# Fitting a nanobody to a probable molybdenum cofactor guanylyltransferase

The target, a probable molybdenum cofactor guanylyltransferase from the Terrabacteria group: MTNLRIYESRDPEHLTGIVLAGGASRRIGRDKAFLELGGQPLIAHVIERMARVCAEVLVVASDVRPYANLGVPVVEDRFRGVGVLGGLHAGLEAATHELILAVGCDMPFLNPDLLLAFARWAEGFDVAVLRYRDGEQVEPLHAAYRRTCLPAIEAVIRAGKRRVISFFPRVRVRYVTSAEVAPFDPDLRSFCNVNTPEEWEAVQAEWGRSGTGQQSEAVVE

The starting nanobody: QVQLQESGGGLVQPGSSLRLSCAASGFDFSKYAMHWVRQAPGKGPEWVSIITGKGNQTNYATSVKGRFSISRDNPSKTLYLQMNSLRPEDSAVYYCARIIVYRYDYSGGIVDLYRGQGTQVTVSS

Predicted starting complex, target first:
């Protein structure tokens, strides 16, 4: 049974949040979406933070059954063998709003103000995405996308491509820098995710250090 | 000011149908996903269903899936819950809500922001 509690969004935007679920992590021995921090699944932490800034939140998965009782709509990704690209397509297609925030289900430390900043940085662009300091890597699972990306995504899927960045040359991309992120999140905590046991240990350590298990009331403004 | 007003509840026999309505005002209804939640006496709130702002995606709690249908009419700013094959365990006060947030603090309750008084559904047998 899902425990329900609502936080008022201070200024909910014309945004759809999509949470990409059903990724690999069988090396951890279970679906990483349901690893628990503070007695709640990782995906529940993600949904909660997205709901603070988005007028709607969708979960996208290739198998919808595990996610049926999370209190959000679950959209099926029907592409075979396409991975994150297919999930992004399904989420963009289902979205009510033109501007979408897309995140991974394993990012429990999302920052609502930074999420809103990505939405604003997407003004005039089809994508707003962090490009790391090395200048070559991006984080496509913490980014803003417009539904105008759909034809470009379809084209690269048909061409047999699987990486999300494969469609970027076909659209207008705003590459956000670490310097722009730093005022919100100097340690890049928003981008912590879980793909390995070592990363899971790091996330647990960060949770214990922050003492955030029940601090929502303390930060309400 | 945001207001949500539920109606359509009543006392019915098992196997009956009811249709709940929720009239929304004071906000741009079509931009928001909307929820139904319910609360039986002495129990915590239970999420029932959600529909996206566009109305193109829905989801249901396992306990009601296949029996309940959520819908919305954005021009009239009205949310609906069609409840078929009602069972005694469906007895509760039903609330509509804008924005449901999933939390790890089990002391949480139903959304008090932007909801009305609820509508009582009693399935007697």
């Amino acid at each position: 049974m899902t425990n329900l509690r609502i936080y008022e969004s201070r200024d909910p935007e014309h945004l759809t949040g999509i949470v990409l679920a059903g990724g690999a992590s069988r090396r951890i021995g279970r679906d990483k979406a349901f690893l628990e921090l503070g007695g709640q699944p990782l995906i529940a932490h993600v949904i909660e933070r997205m709901a603070r800034v988005c007028a709607e939140v969708l979960v996208v998965a290739s198998d919808v059954r595990p996610y049926a009782n999370l209190g959000v709509p679950v959209v099926e990704d029907r592409f075979r063998g396409v991975g994150v690209l297919g999930g992004l397509h399904a989420g963009l297609e289902a979205a009510t709003h033109e501007l979408i925030l897309a995140v991974g289900c394993d990012m429990p430390f999302l920052n609502p103000d930074l999420l809103l900043a990505f939405a604003r940085w997407a003004e005039g662009f089809d994508v707003a995405v962090l490009r790391y300091r090395d200048g070559e890597q991006v984080e496509p699972l913490h980014a803003a996308y417009r539904r105008t990306c759909l034809p470009a995504i379809e084209a690269v899927i048909r061409a047999g491509k699987r990486r999300v960045i494969s469609f970027f040359p076909r659209v207008r991309v705003r590459y956000v820098t670490s310097a722009e992120v730093a005022p919100f999140d100097p340690d890049l905590r928003s981008f912590c995710n879980v793909n390995t046991p070592e990363e899971w240990e790091a996330v647990q350590a960060e949770w214990g250090r922050s003492g955030t298990g029940q601090q929502s009331e303390a930060v309400v403004e | 000011q945001v207001q949500l007003q539920e109606s359509g509840g009543g006392l019915v026999q098992p196997g009956s149908s009811l249709r709940l309505s929720c009239a929304a005002s004071g906000f741009d209804f079509s931009k928001y996903a909307m929820h139904w939640v319910r609360q039986a006496p002495g129990k915590g709130p239970e999420w029932v269903s959600i529909i996206t702002g566009k109305g193109n995606q829905t989801n249901y709690a396992t306990s009601v899936k296949g029996r309940f249908s959520i819908s919305r009419d954005n021009p009239s700013k009205t949310l609906y819950l069609q409840m078929n094959s009602l069972r005694p365990e469906d007895s509760a006060v039903y609330y509509c809500a804008r924005i449901i947030v999933y939390r790890y603090d089990y002391s949480g309750g139903i959304v008090d922001l932007y909801r009305g008084q609820g509508t009582q559904v009693t399935v007697s047998s």

The site on the target includes a helix around Glu48, a strand bearing Glu56, and loops at Asn69 to Pro73 and Ala95 to His97. Numbering runs sequentially along each chain and follows no antibody scheme. All structures and effects on binding here come from computer predictions, with nothing measured.

## CDR1 and CDR2 near the target's Ala94 to His97

In predicted binding, is G53N + Q57L an improvement or a regression over the starting design?

Result: A regression. In the starting CDR2, Gly53 makes a backbone hydrogen bond to target Glu56, and Gln57 rests on target Val75 and Ala94. The candidate cannot be placed reliably. Asparagine may crowd the close approach that glycine allows, but either replacement could be responsible.

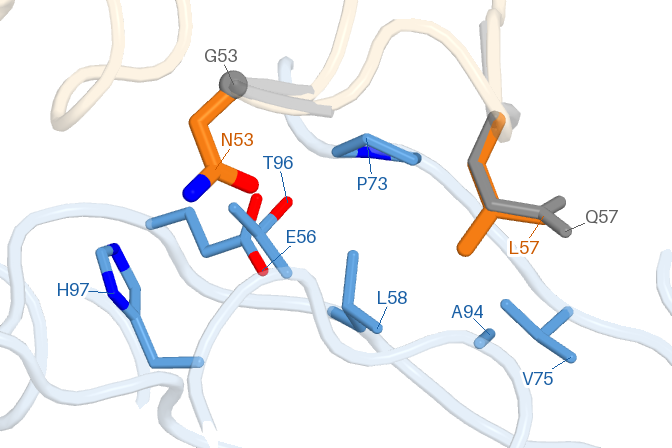
G53N + Q57L overlaid on the earlier pose near target Glu56, Val75 and Ala94, with old side chains gray, new ones orange and target residues blue. Each close-up shows one of several predicted models, with close polar atoms joined by dashes; the text goes by what most predictions agree on, which may be fewer bonds.

Rank K31E + V101T against the starting design: which is predicted to bind more strongly?

Result: The starting design. Its Lys31 in CDR1 lies against target His14 and His97, and its Val101 in CDR3 meets target Tyr7 and Glu48. The candidate reverses one charge and makes a nonpolar side chain polar. It has no dependable pose, and the two effects cannot be separated.

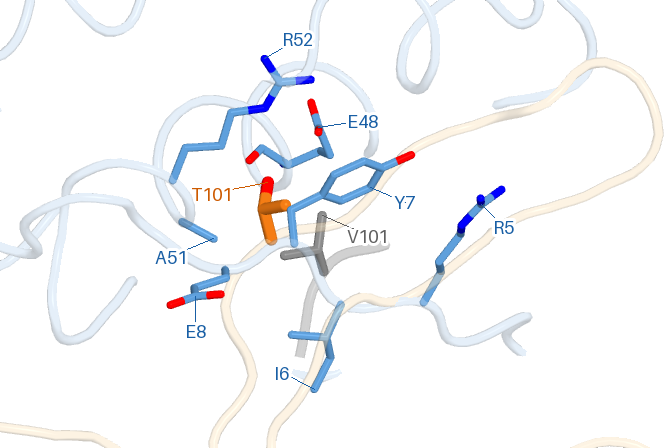
V101T overlaid on the earlier pose near target Tyr7 and Glu48.

## CDR3 and the helix around the target's Glu48

True or false: D105G + D112G weakens predicted binding.

Result: False, it is predicted to bind more strongly and becomes the best design so far. In CDR3, Asp105 only grazes target Gln40, Asp112 has no steady partner, and neither glycine gains one. The pose shifts, and binder Arg103 loses its hydrogen bond to target Ser216. These contacts do not explain the gain; less negative charge or a more flexible loop might.

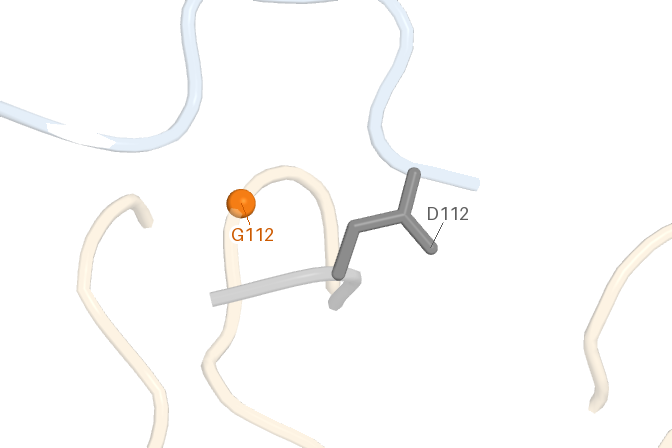
D112G, with the old binder overlaid on the new pose and no target residue near enough to draw.

Is Y102D + Y104H a predicted improvement or a regression over the best design so far?

Result: A large regression. Binder Tyr102 lies on target Ile47 and Glu48 and hydrogen-bonds to the backbone of Leu70, while binder Tyr104 covers target Pro41, Ala44 and Leu70. The candidate finds no convincing pose. This largely nonpolar patch probably suits tyrosine rings better, and an aspartate could also be repelled by Glu48.

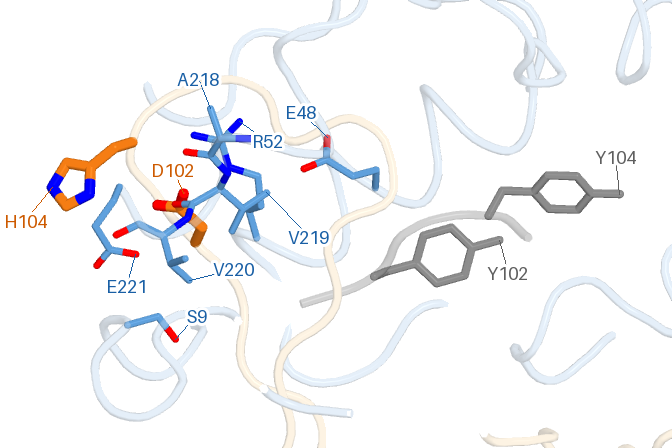
Y102D + Y104H overlaid on the earlier pose, with target Ser9, Glu48 and Arg52.

Which is expected to bind more strongly, Y104D + G108S or the best design so far?

Result: The best design so far, by a wide margin. The candidate, whose placement is uncertain, puts a charge where binder Tyr104 meets nonpolar side chains. It also enlarges binder Gly108, which skims target Asn69, Leu70 and Gly71. Lost packing and crowding are both plausible causes.

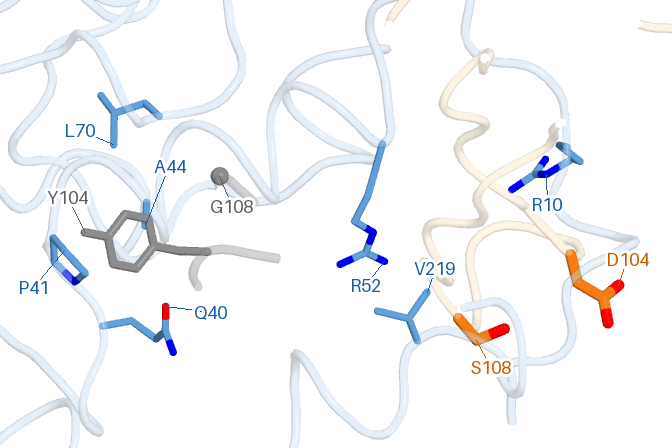
Y104D + G108S overlaid on the earlier pose near target Pro41, Ala44 and Leu70.

## The target's Gly71 loop and the binder's CDR3

True or false: H35Y makes the nanobody a weaker binder in the prediction.

Result: False, predicted binding strengthens, and the replacement is kept. His35 in CDR1 hardly reaches target Gly71, whereas Tyr35 rests against it and hydrogen-bonds to its backbone. The pose shifts, bringing binder Tyr102 against target Leu70. The longer side chain seems to bridge a gap to backbone that glycine leaves accessible.

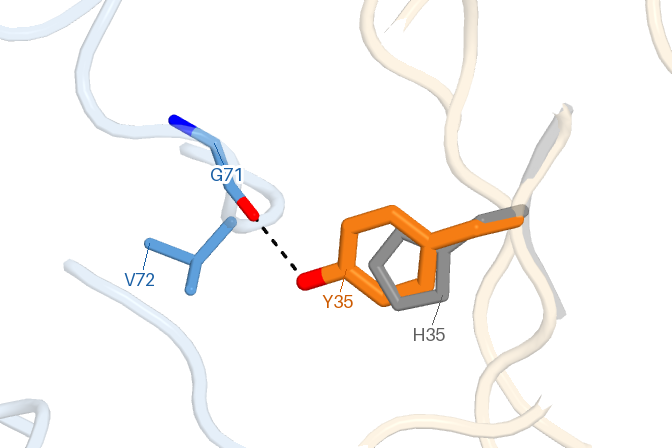
H35Y beside target Gly71 and Val72.

For modelled binding, is G112R an improvement or a regression?

Result: A regression. Gly112 in CDR3 brushes target Val219 and Val220, while arginine finds no lasting contact. It may cost the loop flexibility while offering nothing in return.

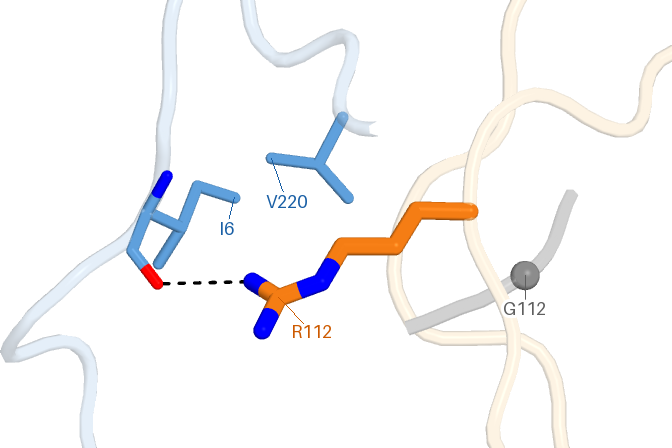
G112R with target Ile6 and Val220.

Rank Y104V against the best design so far: which has the stronger predicted binding?

Result: The best design so far. Binder Val104 still touches target Ala44 but trades Pro41 and Leu70 for Gln40 and Glu48. Backbone hydrogen bonds form from Val104 to Glu48 and from binder Gly105 to Gln40, while binder Tyr102 loses its packing against Leu70. The new bonds apparently cannot make up for the aromatic coverage of this patch.

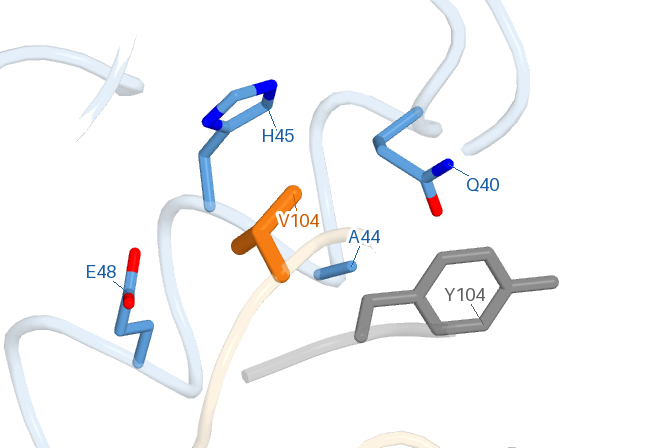
Y104V, with the old binder overlaid on the new pose, near target Gln40, Ala44 and Glu48.

True or false: N59D lowers predicted binding strength.

Result: True, and sharply. Asn59 in CDR2 hydrogen-bonds to the backbone of target Ala68 and Val72; with aspartate, no reliable pose emerges. The two side chains are similar in shape, but aspartate is charged and cannot donate a hydrogen bond to a backbone carbonyl, which probably explains the loss.

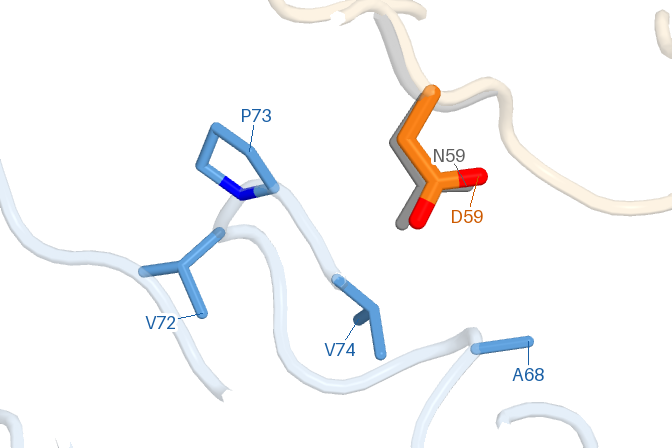
N59D overlaid on the earlier pose near target Ala68 and Val72.

## Around the target's Glu56 and His97

Is K31G a computed improvement or a regression over the best design so far?

Result: An improvement, and it is carried forward. Binder Gly31 keeps the backbone hydrogen bond to target His97 but gives up lysine's packing against His14 and His97. Binder Gln57 also slips off target Ala94. Lost contacts do not explain a gain, though they suggest that the backbone is what matters here.

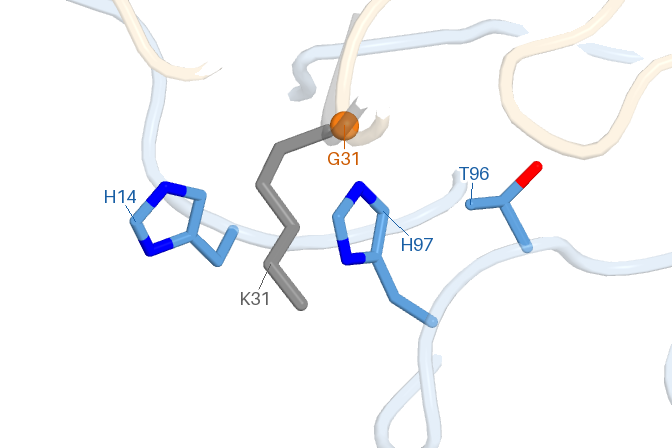
K31G beside target His14, Thr96 and His97.

Which is predicted to hold the target more tightly, Y32I + G53Y or the best design so far?

Result: The best design so far, by a long way. Binder Tyr32 sits on target Pro12 and Ala55, and the backbone of binder Gly53 bonds to target Glu56 and Thr96. The candidate has no trustworthy pose. It removes one ring from a nonpolar contact and adds another where space is probably tight, and either could do harm.

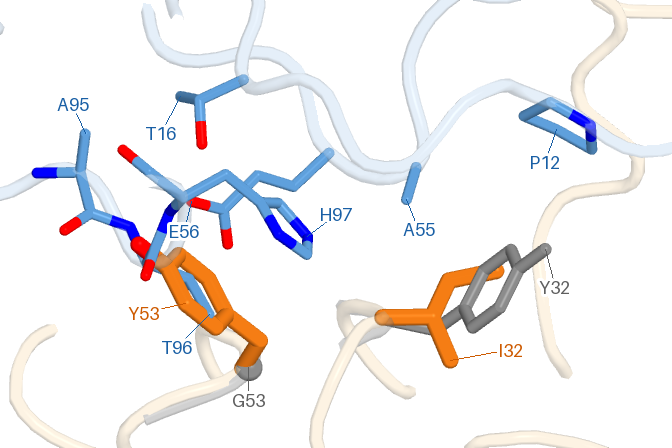
Y32I + G53Y overlaid on the earlier pose near target Pro12, Ala55, Glu56 and Thr96.

True or false: T52Y weakens modelled binding.

Result: True, it is predicted to be far weaker. Thr52 in CDR2 nestles against target Pro73, and the tyrosine candidate cannot be docked with confidence. A large ring likely does not fit where the compact threonine does.

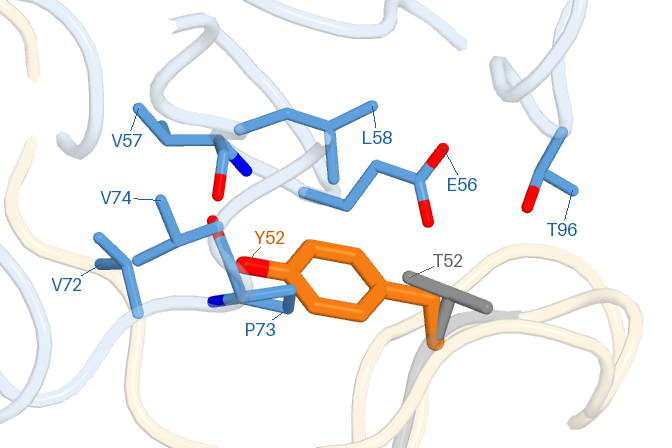
T52Y overlaid on the earlier pose near target Glu56 and Pro73.

In predicted binding, is A33S + V101A an improvement or a regression?

Result: An improvement, so both replacements stay. Binder Ala33 touches target Glu56 and shares a backbone hydrogen bond with Ala55; Ser33 instead hydrogen-bonds to Glu56, a natural partner for a hydroxyl. Binder Val101 has no steady contact by this stage, whereas Ala101 meets target Tyr7. The pose shifts, and binder Tyr35, Asn56 and Tyr102 gain packing against target Gly71, Ala94 and Val72, respectively. Neither replacement can be credited alone.

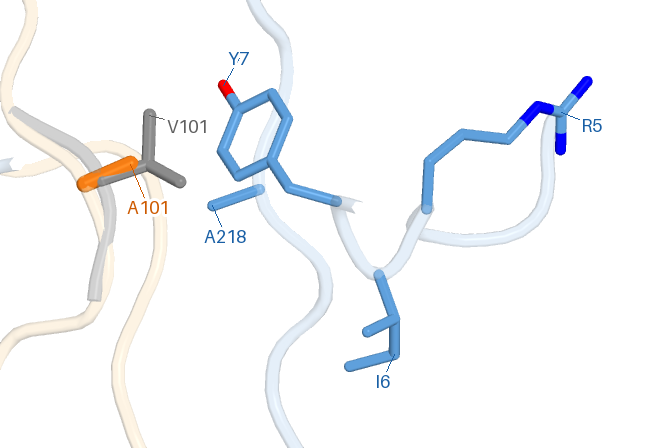
V101A near target Arg5, Ile6 and Tyr7.

## The base of CDR3

Rank G112L against the best design so far: which is expected to bind more strongly?

Result: The best design so far. Binder Gly112 now has no steady contact, and leucine only grazes target Val219 and Val220. Binder Asn59 trades its bond to target Ala68 for one to Val74 and leans on Pro73, while binder Tyr32 and Lys54 lose packing against target Pro12 and Ala94, respectively. As with arginine, a side chain here may constrain the loop unhelpfully.

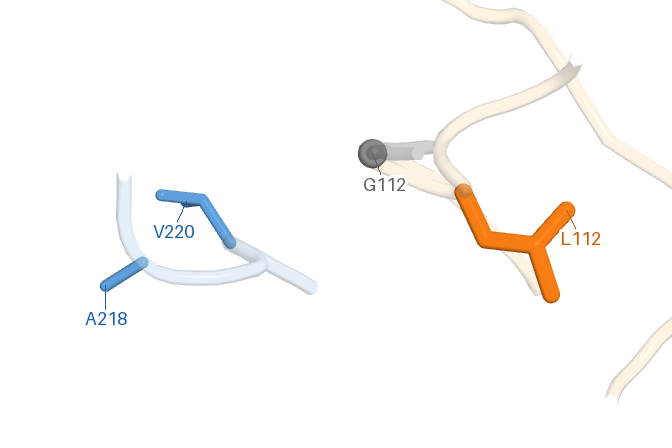
G112L with target Ala218 and Val220.

True or false: I100V + L113D gives weaker predicted binding.

Result: True, and the candidate is set aside. Binder position 100 lightly touches target Ala51 either way, and position 113 has no steady partner before or after. Elsewhere, binder Ile110 gains contact with target Gly71, but binder Tyr35 and Trp47 lose packing against target Gly71 and Asn69, respectively. The effect looks indirect, perhaps acting through the shape of CDR3.

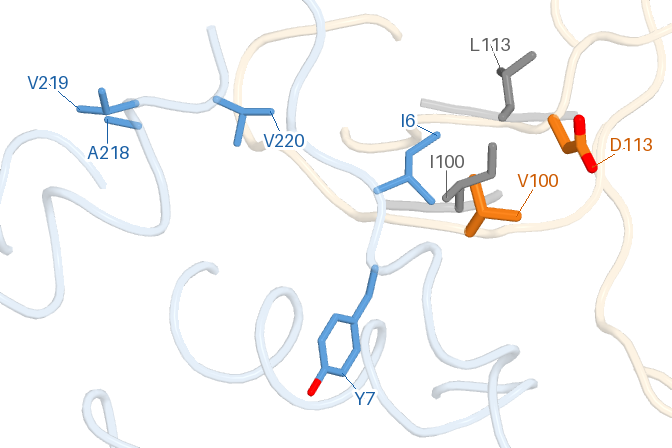
I100V + L113D with target Ile6, Tyr7 and Val219.

## The whole interface

The best design overall carries K31G + A33S + H35Y + V101A + D105G + D112G. Its interface is modelled with confidence, and it is predicted to bind far better than the start.

Its sequence: QVQLQESGGGLVQPGSSLRLSCAASGFDFSGYSMYWVRQAPGKGPEWVSIITGKGNQTNYATSVKGRFSISRDNPSKTLYLQMNSLRPEDSAVYYCARIIAYRYGYSGGIVGLYRGQGTQVTVSS

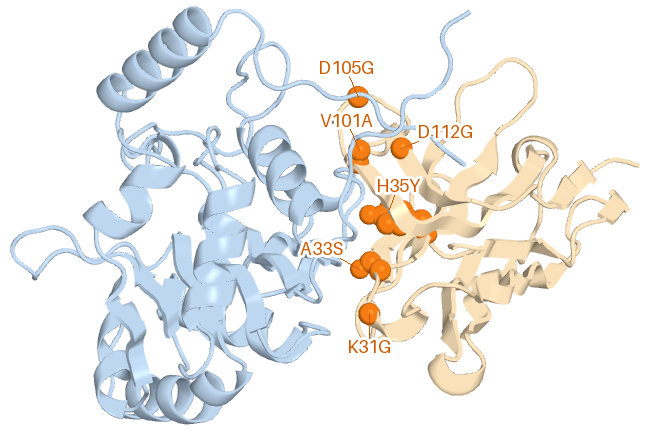
The final complex, with the target pale blue, the binder pale orange and side chains that differ from the start as orange spheres.

The predictions favor aromatic side chains on the target's helix and neighboring loop: binder Tyr102 and Tyr104 cover the surface around target Pro41, Ala44, Ile47 and Leu70, and binder Tyr35 reaches target Gly71. Binder Trp47 and Ile50 also line that loop, and binder Arg98 forms a salt bridge with target Asp11, though no candidate tests these three.

They also favor neutral hydrogen-bond donors, with binder Asn59 facing target backbone and Ser33, tested only alongside Ala101, facing target Glu56. Small residues are preferred at binder positions 31, 52 and 112, and probably at 53.

What the predictions suggest avoiding is bulk at binder positions 52, 53 and 112, loss of the interface tyrosines, and added negative charge. Every candidate that introduces an acidic residue fares worse, although only N59D tests one alone.